# Tuning an antibody Fv against a TSR2 homolog

The target was the pre-rRNA-processing protein TSR2 homolog from Strongyloidea.

Target sequence: MASETVYPQEWKQVVDRVIVSWSGYQLGVDFSSGGPETLAKDEWFKEVVAEYIFTARGLKAEDLEDWLNNVLYTEFNLILEDDSVYPTAVFFLEALGYV

Starting Fv, with each chain numbered sequentially: VH: DVQLQESGPSLVKPSQTLSLTCSVTGDSVAIGQWSWIRKFPGNRLEYMGYVNNSGSTGYNPSLKSRISITRDTSKNQYYLDLNSVTTEDTATYYCANLSFSYWGQGTLVTVSA VL: DIVLTQSPATLSVTPGNSVSLSCRASQSVKHNVHWYQQKSHESPRLLIKFTQFRASGIPSRFSGSGSGTDFTLSINSVETEDFGMYFCQQIDKKPPTFGGGTKLEIK

Structure prediction before any mutation:
């Protein structure tokens, strides 16, 4: 568990809102696609997305897309076929610019 | 409280088939991906393969002609069959879940005449 | 297959001191490295996921860093329960592969 954050709370709030609005991802959480610990993994996912994006230097949307797909697959057994991962990665990176 | 436990013989003769069972509690083998990994004497770990929620498998190419991983969702178990074993297959065999966050305790299988 | 080379093979440390363990990949694995601890007669214990993120219940003295081909596990202020084997694993390319391990032992 992360006991301290290297990012501002307003950034975490942005990340949480984007993830909560992410219908394909939320469907996976609703169906417990990550197993019995899916809810704990959901909280973990929000924390690590916030930290990864905030601390990675020179992160491009394609790199973030690849990272998101790998985490979604390995932790949540989730492959999003709705083409939403790339636009979500773009949105995260654009939103980071206003923090 | 997810638990995985390996079971099967501890001694297998060369040329026979090594058969192991992974029993899962606290999660369903019908969901996600379930793996076998082995550890040789000398601490070398090798990923062997998986079975997923559709029953599809993926195997390490080094084992592809000899390995079969199957599951029985009614018993909440999945299985390893490794054909035509030699003494080089002596290892501790582990089952593990998709994220590698839960592992069985491991079972040592010795292949010896 | 992607080869992971861990160094040193053995690392002797006095408890209270800090150490770094190296894992080098034969080609880029991006940020897709996990780290495990394994003590004698136990199964591997997942420490670090995706290069830098501690698994549940792992003390904050463990941290991970790196990207591409060079990865590091750091243990700040080693405790006596930390001695044992440490393995890196890449999950970027199939099949997943493991490093040869680093043995952490008391000096």
């Amino acid at each position: 568990m992360a006991s301290e954050t290297v990012y501002p709370q307003e950034w975490k709030q942005v990340v949480d809102r984007v993830i909560v609005s992410w219908s394909g991802y939320q469907l996976g959480v609703d169906f417990s696609s990550g197993g019995p610990e899916t809810l704990a993994k959901d909280e973990w996912f929000k924390e690590v997305v916030a930290e990864y994006i905030f601390t990675a230097r020179g992160l491009k949307a394609e790199d973030l897309e690849d990272w998101l797909n790998n985490v979604l697959y390995t932790e949540f057994n989730l492959i999003l076929e709705d083409d939403s991962v790339y636009p979500t990665a773009v949105f995260f990176l654009e939103a980071l610019g206003y923090v | 409280d997810v638990q995985l436990q390996e079971s099967g013989p501890s001694l297998v003769k060369p040329s026979q088939t090594l058969s192991l069972t992974c029993s899962v509690t606290g999660d369903s083998v019908a969901i996600g991906q379930w793996s076998w990994i082995r550890k040789f004497p000398g601490n070398r770990l090798e990923y062997m393969g998986y079975v997923n929620n559709s029953g599809s498998t993926g195997y390490n190419p080094s084992l592809k002609s000899r390995i079969s991983i199957t599951r029985d969702t009614s018993k909440n178990q999945y299985y390893l069959d490794l054909n035509s074993v030699t003494t080089e297959d002596t290892a501790t065999y582990y089952c593990a879940n998709l994220s590698f966050s839960y592992w069985g305790q491991g079972t040592l299988v010795t292949v010896s005449a | 297959d992607i080869v992971l080379t861990q160094s040193p093979a053995t690392l002797s440390v006095t408890p209270g001191n800090s150490v770094s363990l190296s894992c080098r990949a034969s080609q880029s694995v991006k940020h897709n490295v996990h780290w495990y601890q394994q003590k004698s007669h136990e199964s591997p214990r997942l420490l670090i996921k995706f290069t830098q993120f501690r698994a549940s219940g792992i003390p904050s003295r463990f941290s991970g860093s790196g990207s591409g081909t060079d990865f590091t596990l750091s243990i700040n202020s080693v405790e006596t329960e930390d001695f044992g084997m440490y393995f890196c694993q890449q999950i970027d390319k199939k099949p997943p592969t493991f490093g040869g391990g680093t043995k952490l032992e008391i000096k």

All structures and effects on binding described here were computed predictions, not measurements.

## Heavy CDR-H2 and target Asn77

The first trial made the heavy substitution N53Q in CDR-H2, and predicted affinity rose. Heavy Asn53 had only grazed Asn77, a loop residue of the target, whereas Gln53 formed a hydrogen bond with it. Glutamine carries the same amide on a side chain one carbon longer, so the gain probably came from reach. This design became the baseline, the running best on which further substitutions were made.

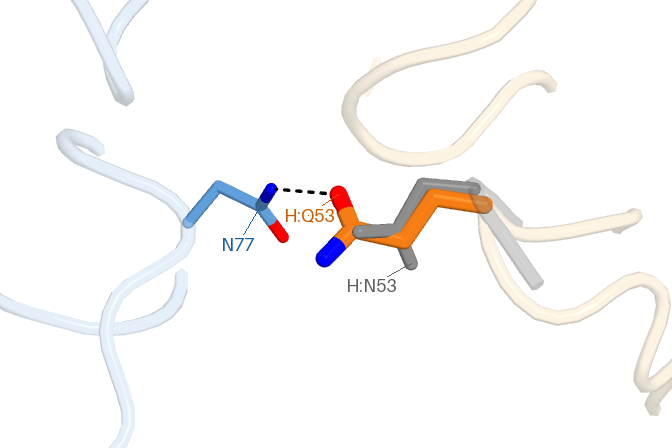
Heavy N53Q beside target Asn77, with the old side chain in gray, the new one in orange and the target in blue. Here and below, any dashes link polar atoms that lie close in one sampled model; the discussion ignores those that don't recur across predictions.

## The light chain around target Tyr52

Light H31E, in CDR-L1, was predicted to diminish binding greatly. Light His31 had rested against target Tyr52, but the glutamate variant could not be placed on the target with confidence, leaving no new contacts to inspect. Giving up a ring that lay against a tyrosine, and adding negative charge near an acidic surface, may both have hurt. His31 stayed.

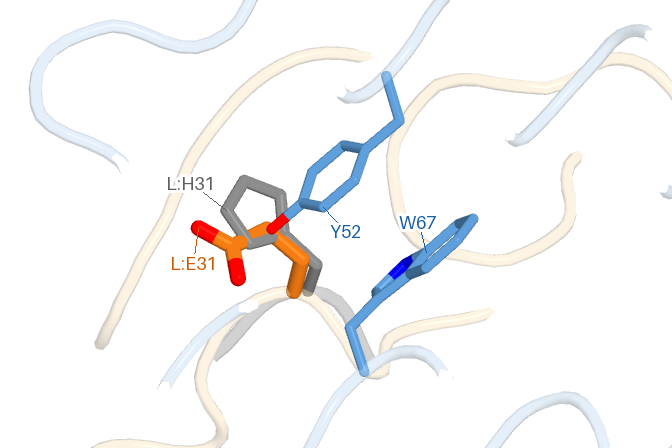
Light H31E with target Tyr52 and Trp67.

With light F53M, in CDR-L2, predicted affinity fell steeply. Light Phe53 had covered a helical patch made of target Trp44, Val48, Glu51 and Tyr52, and no reliable binding arrangement emerged with methionine. Methionine is hydrophobic too, but its flexible chain probably could not replace a broad, rigid ring. The baseline kept Phe53.

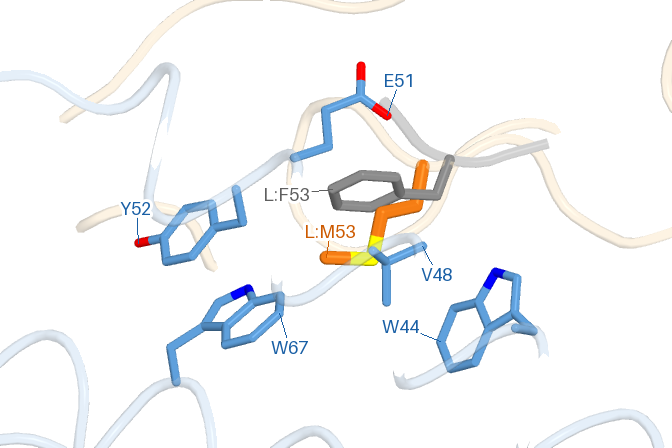
Light F53M with target Trp44, Val48, Glu51, Tyr52 and Trp67.

## The target helix from Asn70 to Glu75

Heavy Q33E, in CDR-H1, was superior to the baseline by the score. Heavy Gln33 had been hydrogen-bonded to target Tyr73, and Glu33 kept that bond, so the contacts alone did not explain the gain. One possibility is that a charged carboxylate accepted the bond from the tyrosine hydroxyl more strongly than a neutral amide. Q33E joined N53Q in the baseline.

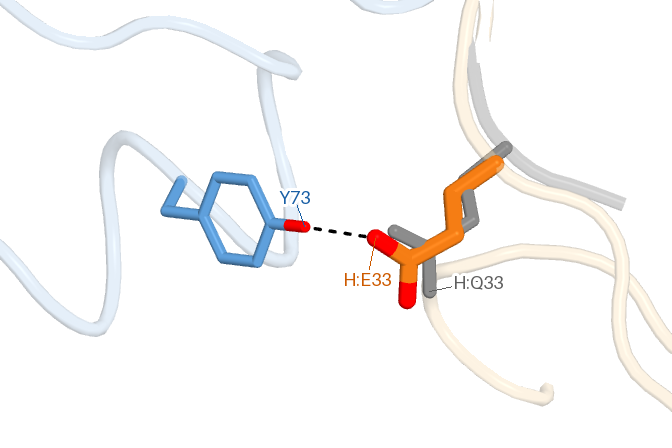
Heavy Q33E with target Tyr73.

Heavy S99Q, in CDR-H3, was far inferior by the score. Heavy Ser99 had only brushed target Lys41, Thr74 and Glu75. Glutamine pressed against the latter two and hydrogen-bonded to their backbone, while light Phe53 picked up target Trp67.

Elsewhere, however, heavy Gln53 and Leu98 both lost their hold on target Asn77, and light Gln52 lost a hydrogen bond to target Glu51. The longer side chain seemed to make its own contacts by shifting the rest of the interface, and it was not kept.

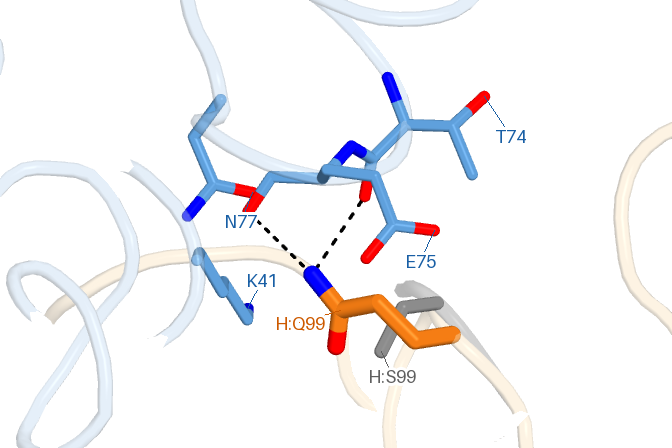
Heavy S99Q with target Lys41, Thr74, Glu75 and Asn77.

The next trial, light F50S in CDR-L2, brought a large fall in predicted affinity. Light Phe50 had lain against target Trp44, Asn70, Val71 and Glu75, spanning two helices. The serine variant gave no trustworthy model of the complex. A small polar side chain presumably could not fill the space that the ring had occupied, and Phe50 was retained.

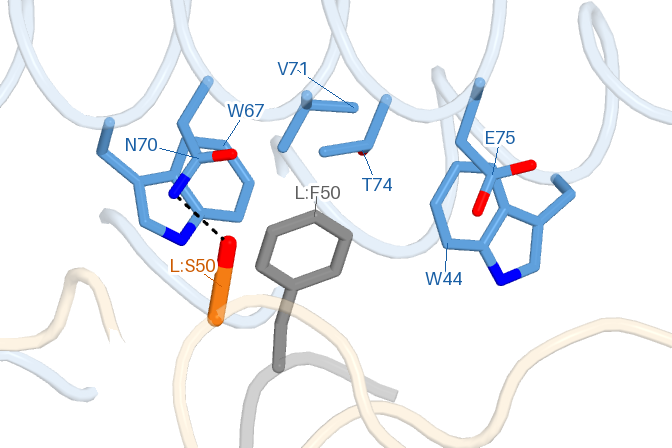
Light F50S with target Trp44, Trp67, Asn70, Val71, Thr74 and Glu75.

Heavy S99K was predicted to diminish binding sharply. Where serine had made only glancing contact, heavy Lys99 leaned on target Tyr73 and Thr74, hydrogen-bonded to Tyr73 and made a backbone hydrogen bond to target Lys41. Its neighbor, heavy Leu98, came away from target Tyr73, Thr74 and Asn77. The new polar contacts were apparently a poor exchange for the leucine's packing, and the baseline was unchanged.

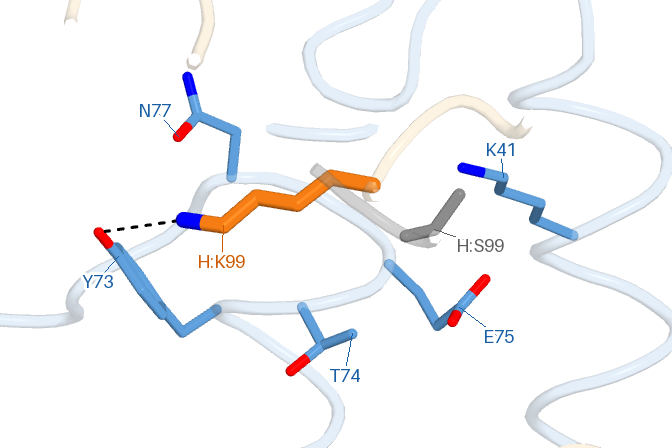
Heavy S99K with target Lys41, Tyr73, Thr74, Glu75 and Asn77.

At a framework position, light K49R was inferior by the score. Light Lys49 had packed against target Trp44 and Glu75 and formed a salt bridge with the glutamate. Arginine did all the same things, although the hydrogen bond between light Gln52 and target Glu51 disappeared. The bulkier guanidinium group may have nudged the neighboring loop, but the contacts gave no firm explanation. Lys49 stayed.

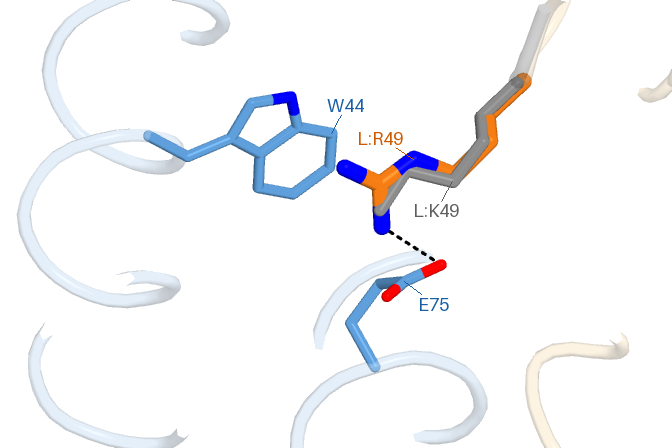
Light K49R with target Trp44 and Glu75.

When heavy S99H was tried, predicted affinity fell far below the baseline. Unlike the loosely engaged serine, heavy His99 settled against target Tyr73 and Thr74, hydrogen-bonded to the Thr74 backbone and used its own backbone to bond with target Lys41. Heavy Phe100 also reached target Gly34 and Gly35. Yet heavy Leu98 again lost target Tyr73, Thr74 and Asn77, suggesting that CDR-H3 had rearranged to make room. The substitution was discarded.

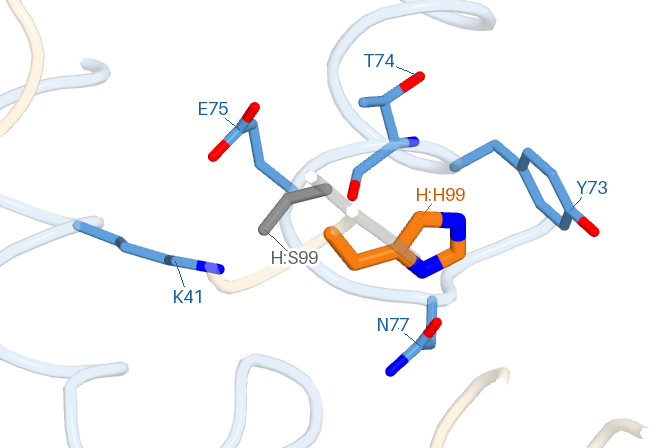
Heavy S99H with target Lys41, Tyr73, Thr74, Glu75 and Asn77.

Heavy S99G left predicted affinity about the same. Of serine's faint contacts with target Lys41, Thr74 and Glu75, glycine retained only the one with Thr74, which implied that the serine side chain contributed little. The bond from light Gln52 to target Glu51 vanished here too, at no evident cost, so its loss alone was unlikely to explain the K49R result. With nothing gained, the baseline kept Ser99.

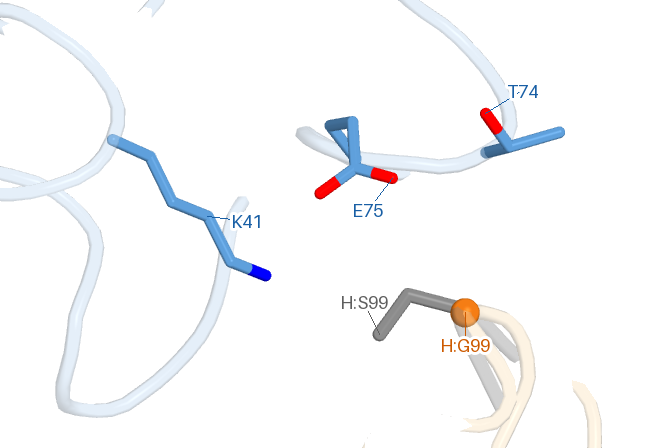
Heavy S99G with target Lys41, Thr74 and Glu75.

The heavy S99Y variant was much inferior by the score. Tyrosine turned serine's slight touch on target Thr74 into real packing, and heavy Phe100 gained contacts with target Gly34 and Glu75. As with lysine and histidine, heavy Leu98 was pulled off target Tyr73, Thr74 and Asn77. Since chemically different residues did the same damage, size was the likely cause. Tyrosine was not carried forward.

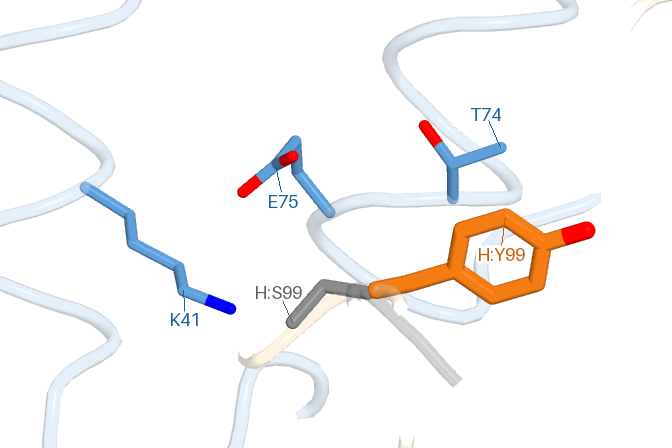
Heavy S99Y with target Lys41, Thr74 and Glu75.

Heavy S99R was predicted to diminish binding severely. With arginine replacing the small serine beside target Lys41, Thr74 and Glu75, the modelled complex was too uncertain to yield contacts. The result fitted the idea that this position had little room to spare, and Ser99 remained.

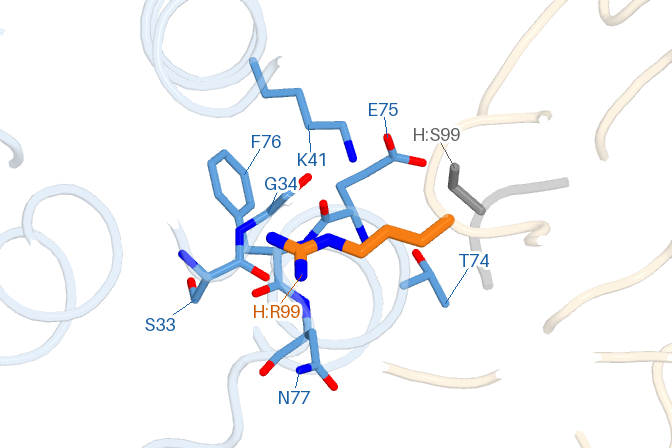
Heavy S99R, laid onto the baseline's pose, with target Ser33, Gly34, Lys41, Thr74, Glu75, Phe76 and Asn77.

## Light CDR-L1 and CDR-L2 at target Glu51 and Tyr52

Light F53L caused a steep fall in predicted affinity. In this baseline, light Phe53 lay across target Val48, Glu51 and Tyr52, while the leucine variant found no dependable position on the target. Both methionine and leucine had now fallen well short, which suggested that the patch called for a flat aromatic surface as well as hydrophobicity. Phe53 was kept.

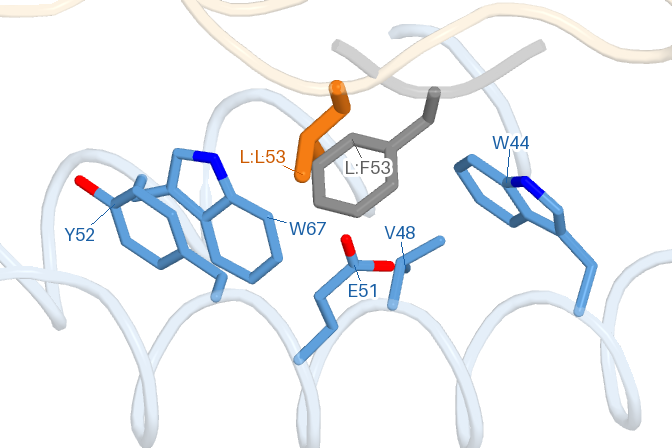
Light F53L with target Trp44, Val48, Glu51, Tyr52 and Trp67.

One position earlier in CDR-L2, light Q52E was inferior by the score. Light Gln52 had hydrogen-bonded to target Glu51, whereas Glu52 put a second negative charge close to it. Because that bond had seemed dispensable in the S99G trial, repulsion was the likelier cause. The same swap that had helped opposite a tyrosine at heavy position 33 hurt opposite a glutamate, and it was dropped.

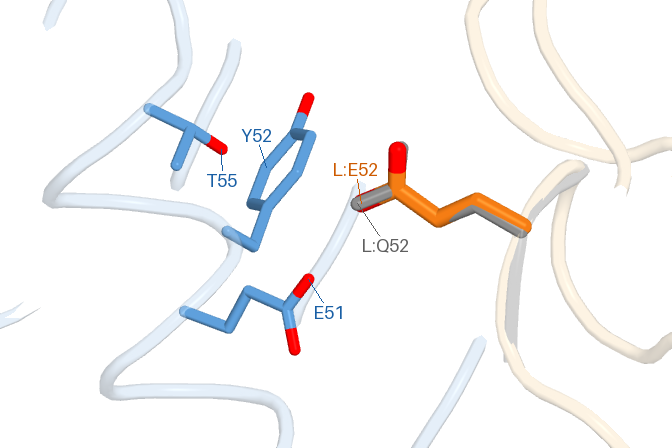
Light Q52E with target Glu51, Tyr52 and Thr55.

Light H31N was predicted to diminish binding. Light His31 both packed against target Tyr52 and hydrogen-bonded to it in this baseline, but asparagine hardly reached the tyrosine. An amide can mimic some of histidine's hydrogen bonding, though it lacks the ring's surface. The penalty was milder than for glutamate, consistent with both variants missing the ring and glutamate also paying for its charge. His31 remained in place.

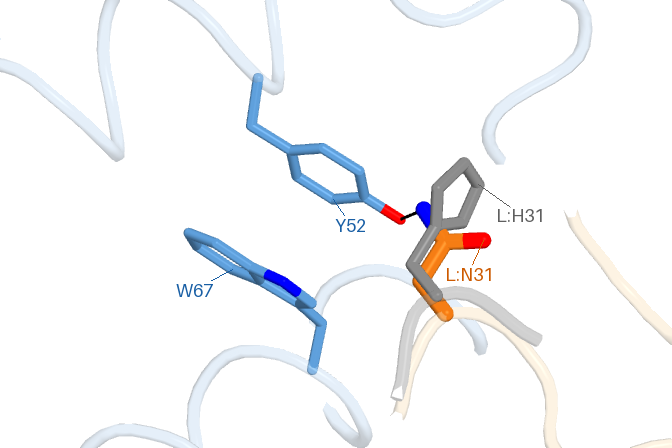
Light H31N with target Tyr52 and Trp67.

## Heavy CDR-H1 and the target loop at Pro36

Heavy D27W, in CDR-H1, was roughly level with the baseline by the score. Heavy Asp27 had rested on target Pro36, and tryptophan spread over Gly34, Gly35 and Pro36. Meanwhile, heavy Tyr102 stopped packing against target Glu37. The gain and loss may have cancelled, or extra coverage of this glycine-rich loop may have been worth little. The baseline retained Asp27.

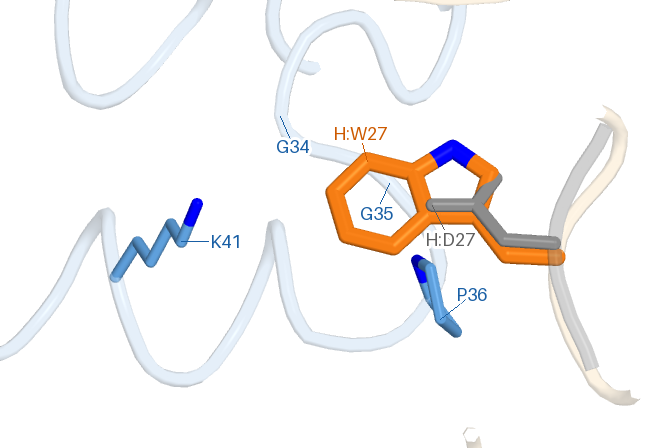
Heavy D27W with target Gly34, Gly35, Pro36 and Lys41.

## Light CDR-L3 and target Asp66

Light D92Y, in CDR-L3, was predicted to boost binding greatly. Light Asp92 had made no consistent contact with the target, whereas Tyr92 hydrogen-bonded to Asp66 on a target helix. Other residues joined in: light Lys30 added a salt bridge to target Asp63, and light Lys94 gained both packing and a hydrogen bond with target Tyr73.

The substitution removed a negative charge near an acidic stretch of the target and supplied a long side chain able to donate a hydrogen bond. Either effect could have helped the light chain settle against the helix, and this trial did not separate them. D92Y was carried forward.

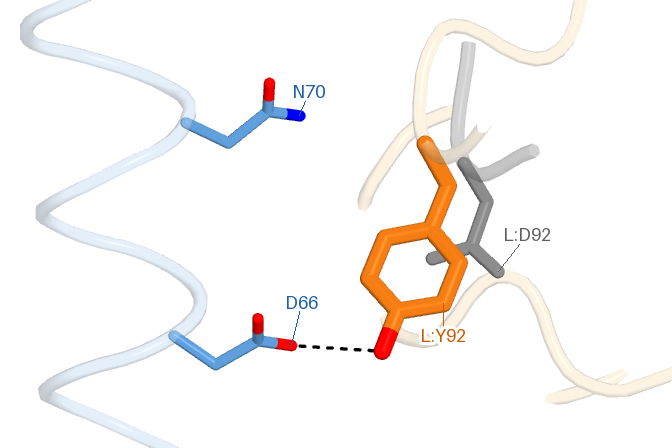
Light D92Y with target Asp66 and Asn70.

## The whole interface

The best design combined heavy N53Q, heavy Q33E and light D92Y. It was far superior to the starting Fv by the score, and its interface was predicted with confidence.

Final sequences: VH: DVQLQESGPSLVKPSQTLSLTCSVTGDSVAIGEWSWIRKFPGNRLEYMGYVNQSGSTGYNPSLKSRISITRDTSKNQYYLDLNSVTTEDTATYYCANLSFSYWGQGTLVTVSA VL: DIVLTQSPATLSVTPGNSVSLSCRASQSVKHNVHWYQQKSHESPRLLIKFTQFRASGIPSRFSGSGSGTDFTLSINSVETEDFGMYFCQQIYKKPPTFGGGTKLEIK

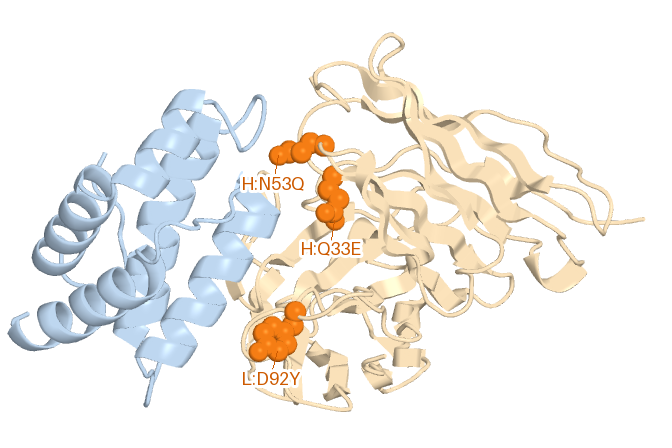
The final complex, with the target in pale blue, the binder in pale orange and the side chains changed by heavy Q33E, heavy N53Q and light D92Y as orange spheres.

Against this target, the predictions favored rings on the light chain lying across the helices: Phe50 between target Trp44 and Val71, Phe53 over target Val48, Glu51 and Tyr52, and His31 against target Tyr52. Every replacement tried at these positions lowered predicted affinity. Beside them, light position 49 did better with lysine than with arginine as the partner of target Glu75.

Around that core, the predictions rewarded polar side chains with suitable reach and charge. These were heavy Gln53 for target Asn77, heavy Glu33 for target Tyr73 and, with the largest gain, light Tyr92 for target Asp66. Light Lys30 complemented target Asp63 and Asp66, although it was never varied itself.

In CDR-H3, the predictions favored a small residue, serine or glycine, at heavy position 99, probably because it let heavy Leu98 stay on target Tyr73, Thr74 and Asn77. Extra bulk at heavy position 27 brought no benefit. The features to avoid, by these predictions, were acidic side chains at light positions 31, 52 and 92, the loss of the light chain's contacting rings, and larger residues at heavy position 99, even when they made new contacts of their own.